Side-chain swaps in a nanobody against a probable Fe(2+)-trafficking protein

A tyrosine sits beside a histidine at the end of a helix in the target, a probable Fe(2+)-trafficking protein from the Terrabacteria group. Its ring offers a flat surface for packing, and its hydroxyl a partner for hydrogen bonds. The binder is a nanobody whose three variable loops, CDR1 to CDR3, gather around this residue. All structures and outcomes here come from computation, and none from experiment.

Target sequence: MSRTVHCVKLGKDLPGLEEPPFPGALGERIYENVSAEAYELWKPHLTTIINHYGLNPADPETRRMLRQEMEAFFFGQENLEADNLSPDTVQQ

Starting nanobody: QVKLQESGGGLVQPGESLTLSCAVSVRDFMVGRLGWYRQAPGKQREMVASIIIGGNTKYLDSVKGRFTVSRDNTKNTVKLQMNSLKPEDTAIYYCNAELVRRGLFYQYWGQGTQVTVSS

Predicted structure:
């Protein structure tokens, strides 16, 4: 039986990851709070960002910025102001 | 809230230099692309320079070699160094930010700053 976590992204108890996805505080936070299913939702978003900007994922600054986005993806739902913006909003 | 604050525009003579600066105030977004667009009276807005996370830049052909874009990811600022200014560079210059959150892309624009190059 796989371990179960209360997935903060999907809001219910689901099978968790078998190990942290990477070392460090964010990896441990994901391991404890994000289901395997929710982690799979991140992968298409990551691919979209990389392709949109033509990023090199091996670049350390790029990895840092993508990790920041990953954190917002899983844990940022508590910021309702940021989530209320429409896509393609233009400030004139 | 997302705010773009531009500075550095003004009136100069041909051959002189200006530095435009734009501070992007934002929380919970990745700042993916920062850039400068310009619009002269009666013309369409055109991209002048852009810079993405990772550092790659693009320039309008007519400003290559004269203009340099740079960004500071710690301060979320973008600057445009404009050297060897020509009357043709006269326009309103707009800061543009493309922000990313949860896999979606959001565009924000500054209010514009006037750059005038007169003989």
């Amino acid at each position: 039986m796989s371990r179960t976590v209360h997935c903060v992204k999907l809001g219910k108890d689901l099978p968790g990851l078998e190990e942290p996805p990477f070392p460090g505080a964010l990896g441990e936070r994901i391991y404890e709070n994000v289901s395997a299913e929710a982690y799979e939702l991140w992968k298409p978003h990551l691919t979209t960002i990389i392709n949109h900007y033509g990023l090199n994922p091996a670049d350390p600054e790029t990895r840092r910025m993508l990790r920041q986005e990953m954190e917002a993806f899983f844990f940022g739902q508590e910021n309702l102001e940021a989530d209320n913006l429409s896509p393609d909003t233009v400030q004139q | 809230q997302v705010k773009l604050q531009e500075s550095g525009g003004g009136l100069v003579q041909p051959g002189e230099s200006l530095t435009l600066s734009c501070a992007v105030s934002v929380r919970d977004f990745m700042v993916g692309r920062l850039g400068w667009y310009r619009q002269a009276p009666g013309k369409q807005r055109e991209m002048v320079a852009s810079i993405i996370i990772g550092g790659n830049t693009k320039y309008l052909d007519s400003v290559k070699g004269r203009f340099t874009v740079s960004r500071d990811n710690t301060k979320n600022t973008v600057k445009l160094q404009m050297n060897s200014l020509k009357p043709e560079d006269t326009a309103i210059y707009y800061c543009n930010a493309e922000l990313v959150r949860r896999g979606l892309f959001y565009q924000y624009w500054g209010q514009g700053t006037q750059v005038t190059v007169s003989s």

Residues are numbered sequentially along each chain, without an antibody numbering scheme. Every swap is made in the nanobody, and the residues it touches belong to the target. Each round is compared with the incumbent, the best design so far.

1. E98K and G103K put two lysines into CDR3. E98 lies against target H52 and Y53 and hydrogen-bonds to both, while G103 only grazes H45 and E69. The pair is predicted to weaken binding greatly, and the variant cannot be placed reliably. Lysine cannot accept hydrogen bonds as glutamate does, but crowding at the former glycine could also be responsible.

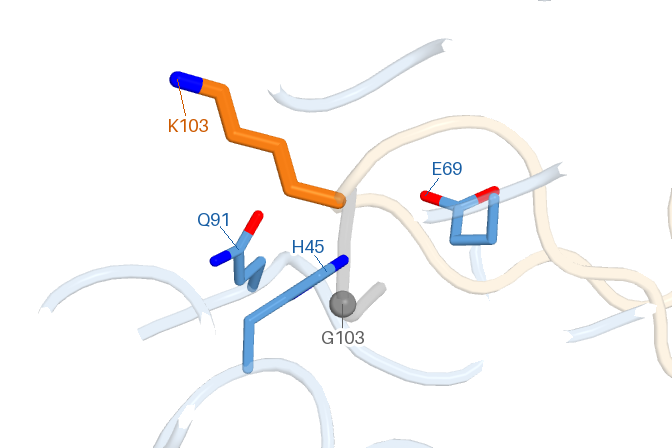
G103K is shown near target H45, E69 and Q91, with the old side chain gray, the new one orange and target residues blue. Each close-up shows one of several predicted models, with close polar atoms joined by dashes; some don't hold up in repeat predictions, and the text doesn't count them.

2. M30I changes a CDR1 methionine that rests against target M65 and E69. Predicted binding weakens, and the new contacts are uncertain. Isoleucine branches close to the backbone and may lack the reach and flexibility to follow this helical surface.

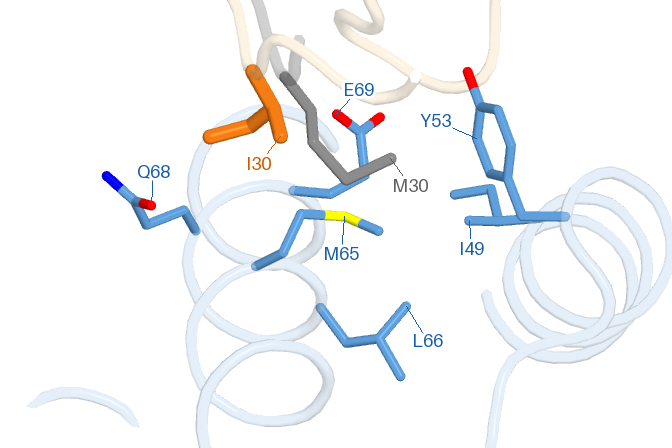
M30I is shown with target I49, Y53, M65, L66 and E69.

3. Y106T removes a CDR3 ring that leans on target L85. Modelled binding is essentially unchanged, so the starting design stays. Threonine finds no lasting partner, and the nanobody shifts, losing the contacts of its Q1 with target E81 and its F29 with L85. These loop contacts appear dispensable at this stage.

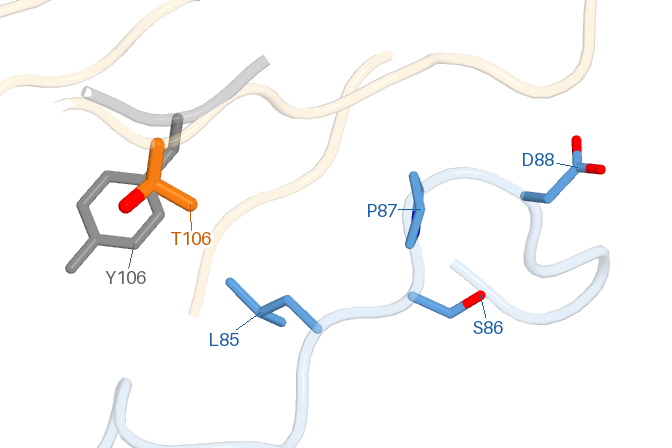
Y106T is shown beside target L85, S86, P87 and D88.

4. F105L replaces a CDR3 phenylalanine that covers target T48, I49, H52 and Y53. The swap is predicted to weaken binding. No dependable structure emerges, so the cause is unclear, though hydrophobicity alone evidently does not reproduce the ring's fit.

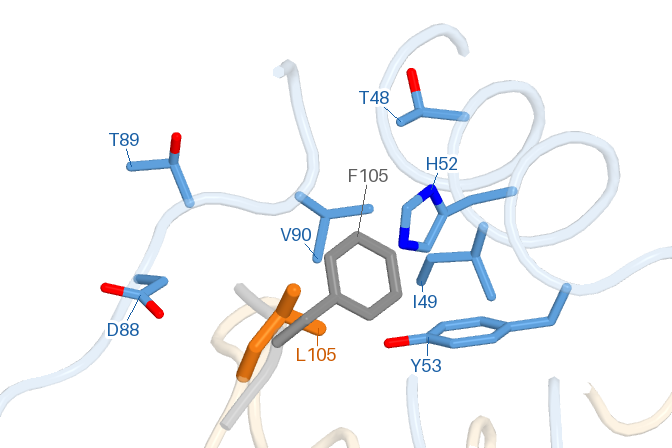
F105L is shown with target T48, I49, H52 and Y53.

5. I53L alters a CDR2 residue lying against target L55 and M65. Predicted binding strengthens, and this variant becomes the incumbent. Leucine keeps the same partners, but the nanobody settles differently: its G54 forms a backbone-to-backbone hydrogen bond with target Y53, M30 reaches I49, and R102 meets A72. A few contacts lapse, including that of Q1 with target E81. Moving the branch away from the backbone probably lets CDR2 seat more closely.

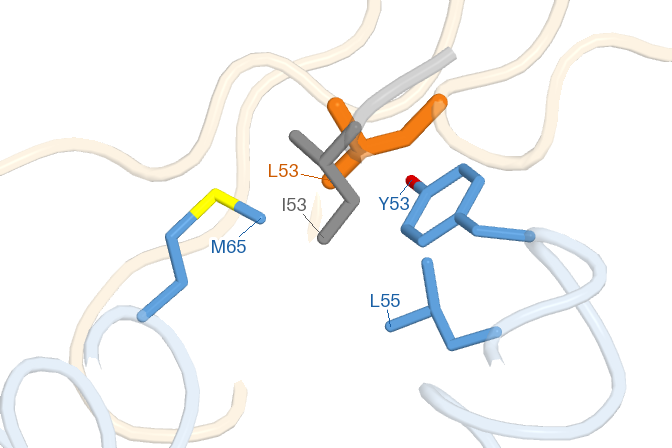
I53L is shown among target Y53, L55 and M65.

6. F105H puts a polar ring in place of the phenylalanine, which now touches target H45, T48 and Y53. The model predicts weaker binding. Histidine contacts and hydrogen-bonds to Y53 but leaves the other partners, and the nanobody shifts, breaking the backbone bond from its G103 to target H45. The new bond apparently does not repay these losses.

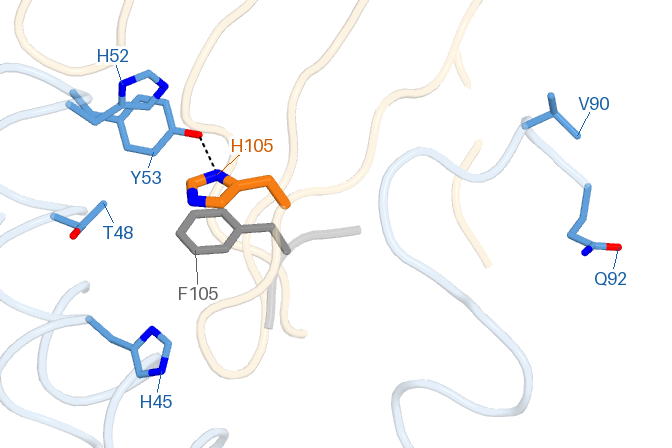
F105H is shown with target H45, T48, H52 and Y53.

7. F105R brings a long, charged side chain to the same patch of H45, T48 and Y53. This swap is predicted to weaken binding as well. Arginine lies along target H52 and hydrogen-bonds to it, which seems a poor exchange for the broader contact of phenylalanine.

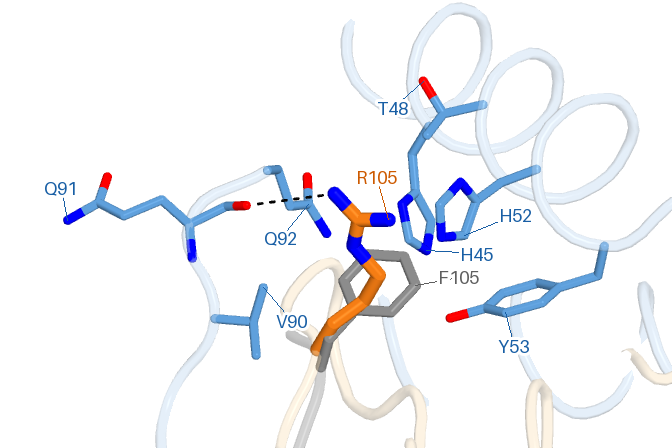
F105R is shown with target H45, T48, H52 and Y53.

8. R33I in CDR1 is paired with L99I in CDR3. R33 only brushes target H52 and Y53, and L99 has no consistent partner. Computed binding holds level, and neither swap is kept. I33 and M30 now meet target Y53, while position 99 stays unengaged. As the nanobody shifts, its R102 gives up contacts with target E69 and A72 and bonds to K9, so gains and losses may cancel.

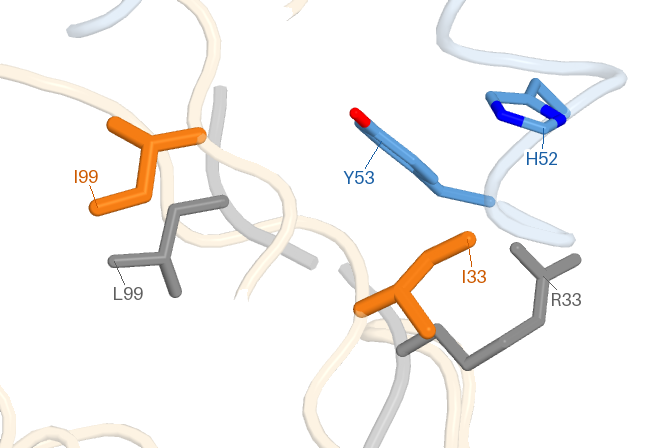
R33I and L99I are shown with target H52 and Y53.

9. R33N accompanies Y108R, exchanging the arginine that skims target H52 and Y53 and a CDR3 tyrosine that rests on N84. Together they are predicted to weaken binding. N33 touches Y53, R108 touches L85, and neighboring residues gain contacts, although R102 leaves target Q77. These contacts do not explain the decline.

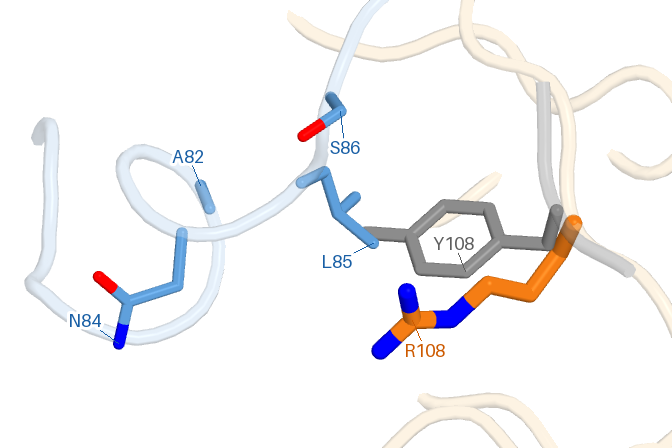
Y108R is shown near target A82, N84, L85 and S86.

10. R33S and F105H change both the light contact with target H52 and Y53 and the ring over H45, T48 and Y53. Predicted binding falls sharply, leaving no trustworthy arrangement of the complex. F105H alone costs less in round 6, which suggests that serine adds to the damage, at least in this combination.

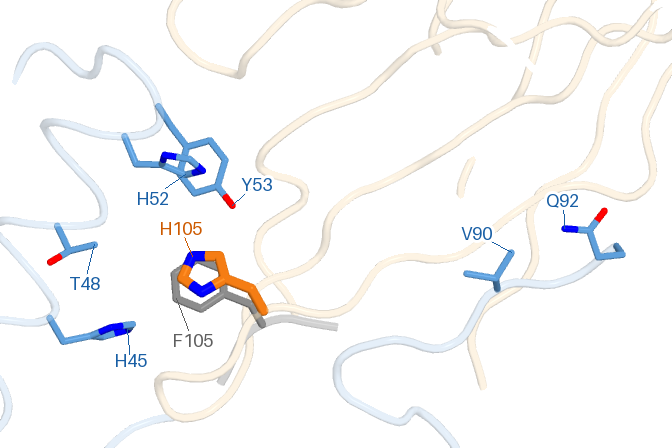
F105H is shown with target H45, T48, H52 and Y53.

11. G32S adds a small side chain to a CDR1 glycine that just reaches target Y53. The swap is predicted to weaken binding severely, and the nanobody's position becomes uncertain. There may be no room beside the ring, or the loop may need a backbone shape that glycine adopts more easily.

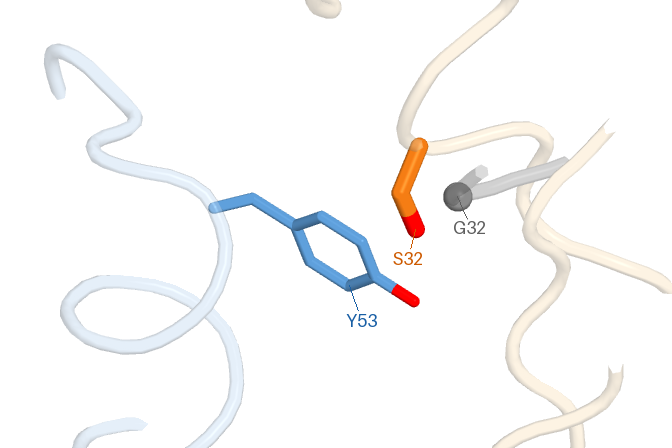
G32S is shown next to target Y53.

12. E98S and R101N shorten two CDR3 residues. E98 hydrogen-bonds to target H52 and Y53, whereas R101 makes only glancing contact with E69, A72, G76, Q77 and N79. Modelled binding is much weaker, with no reliable structure. Serine is probably too short to keep the glutamate's bonds. That reading agrees with round 1, though neither round isolates position 98.

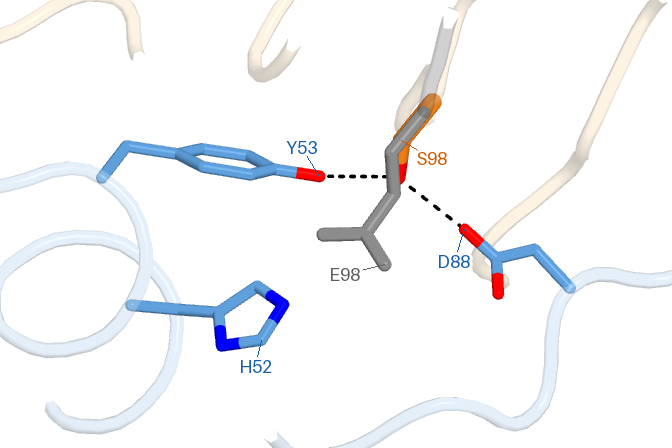
E98S is shown with target H52, Y53 and D88.

13. R101Y and F105T replace that loosely placed arginine and the phenylalanine against target H45, T48 and Y53. The pair is predicted to strengthen binding, and both swaps enter the incumbent. Y101 settles on target A72 and hydrogen-bonds to the backbone of Q77. T105 scarcely reaches Y53, and as the nanobody shifts, its G103 loses the bond to target H45. A new anchor at 101 may make a large residue at 105 unnecessary, but the two effects cannot be separated.

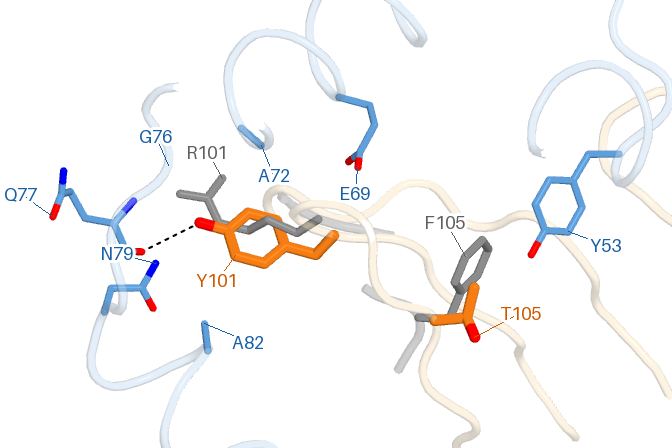
R101Y and F105T are shown with target Y53, E69, A72, Q77 and N79.

14. I52L changes a CDR2 residue against target Y53, and R102A trims a CDR3 arginine that spans A72, G76 and Q77, with hydrogen bonds to E69 and G76. Predicted binding strengthens, and both swaps are carried forward. L52 stays on Y53, while A102 keeps the backbone bond to E69 and the contact with A72. The other contacts of the arginine go, as does the bond from Y101 to target Q77. No new contact explains the gain, but the long side chain appears dispensable.

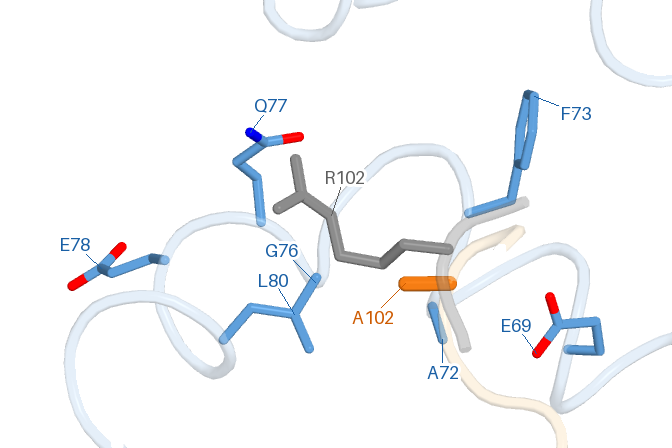
R102A is shown with target E69, A72, G76 and Q77.

15. R33I is combined with the reversion L52I. In the incumbent, R33 hydrogen-bonds to target H52, and L52 rests on Y53. The combination is predicted to weaken binding. Both isoleucines make wider contact, I33 with I49 and H52, and I52 with I49, Y53, M65 and E69. However, the nanobody shifts: both R33's bond and E98's bond to target H52 are gone, M30 leaves I49, and V100 leaves E69. The added packing seems to displace more useful interactions.

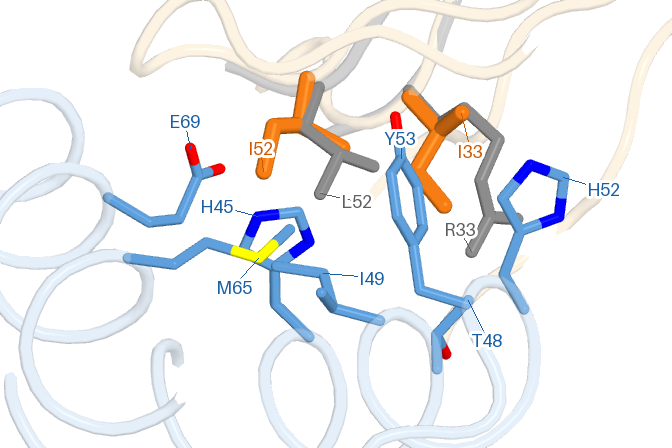
L52I and R33I are shown with target I49, H52, Y53, M65 and E69, with the old binder laid onto the new pose.

16. Y101D and L104Q make CDR3 more polar. Y101 now lies against target A72 and L80 and hydrogen-bonds to N79, while L104 lightly touches L80. Computed binding drops steeply, and the variant has no convincing placement. Losing the ring and bringing a negative charge toward nonpolar residues is a plausible cause, although L104Q may contribute.

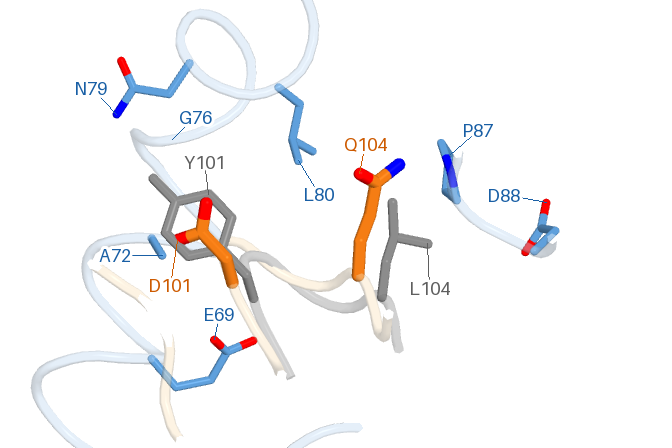
Y101D and L104Q are shown near target A72, N79 and L80, with the variant laid onto the earlier design's pose.

17. V100H enlarges a CDR3 valine that fits against target Y53 and E69. The prediction is for far weaker binding, with no well-defined complex. A rigid, polar ring is probably too bulky for the space between these two helices.

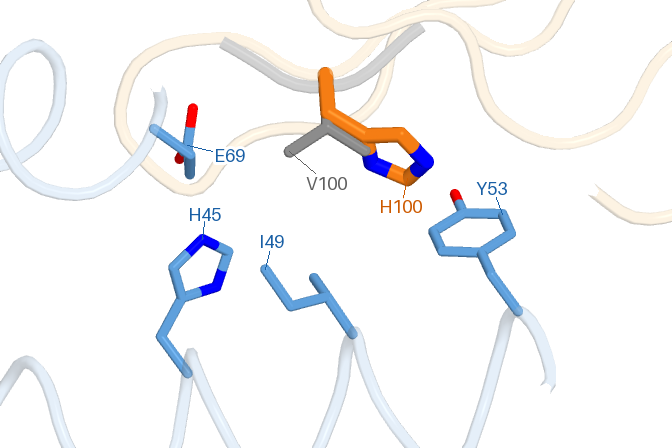
V100H is shown with target H45, I49, Y53 and E69, with the variant laid onto the earlier design's pose.

The best design overall is the incumbent from round 14, carrying I52L, I53L, R101Y, R102A and F105T. It is predicted to bind far more strongly than the starting nanobody, with moderate confidence in the modelled interface.

Final nanobody: QVKLQESGGGLVQPGESLTLSCAVSVRDFMVGRLGWYRQAPGKQREMVASILLGGNTKYLDSVKGRFTVSRDNTKNTVKLQMNSLKPEDTAIYYCNAELVYAGLTYQYWGQGTQVTVSS

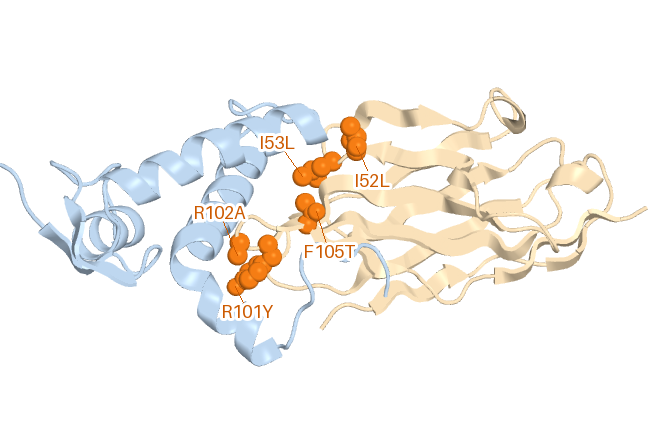
The whole final complex is shown with the target pale blue, the binder pale orange and side chains that differ from the start as orange spheres.

The predictions favor a binder that fits closely around target Y53 and H52. On the nanobody, this means glutamate at 98 to hydrogen-bond with both, a compact valine at 100, glycine at 32 and a CDR2 backbone close enough to bond with the tyrosine. The hydrophobic patch of target I49, L55, M65 and L66 suits a flexible methionine at 30 and leucine at 53. Leucine at 52 and arginine at 33 are also retained, though neither is tested alone.

Around target E69, A72, N79 and L80, the predictions favor tyrosine at 101 followed by small residues whose backbones bond to E69. Position 105 depends on its setting: phenylalanine outperforms leucine, histidine and arginine, yet threonine serves alongside Y101. The predictions argue against added bulk at 32 or 100, early branching at 30 or 53 and, less certainly, removing the glutamate at 98 or placing an acid at 101. They also give no reason to pursue extra contacts at the expense of the hydrogen bonds to target H52 and Y53.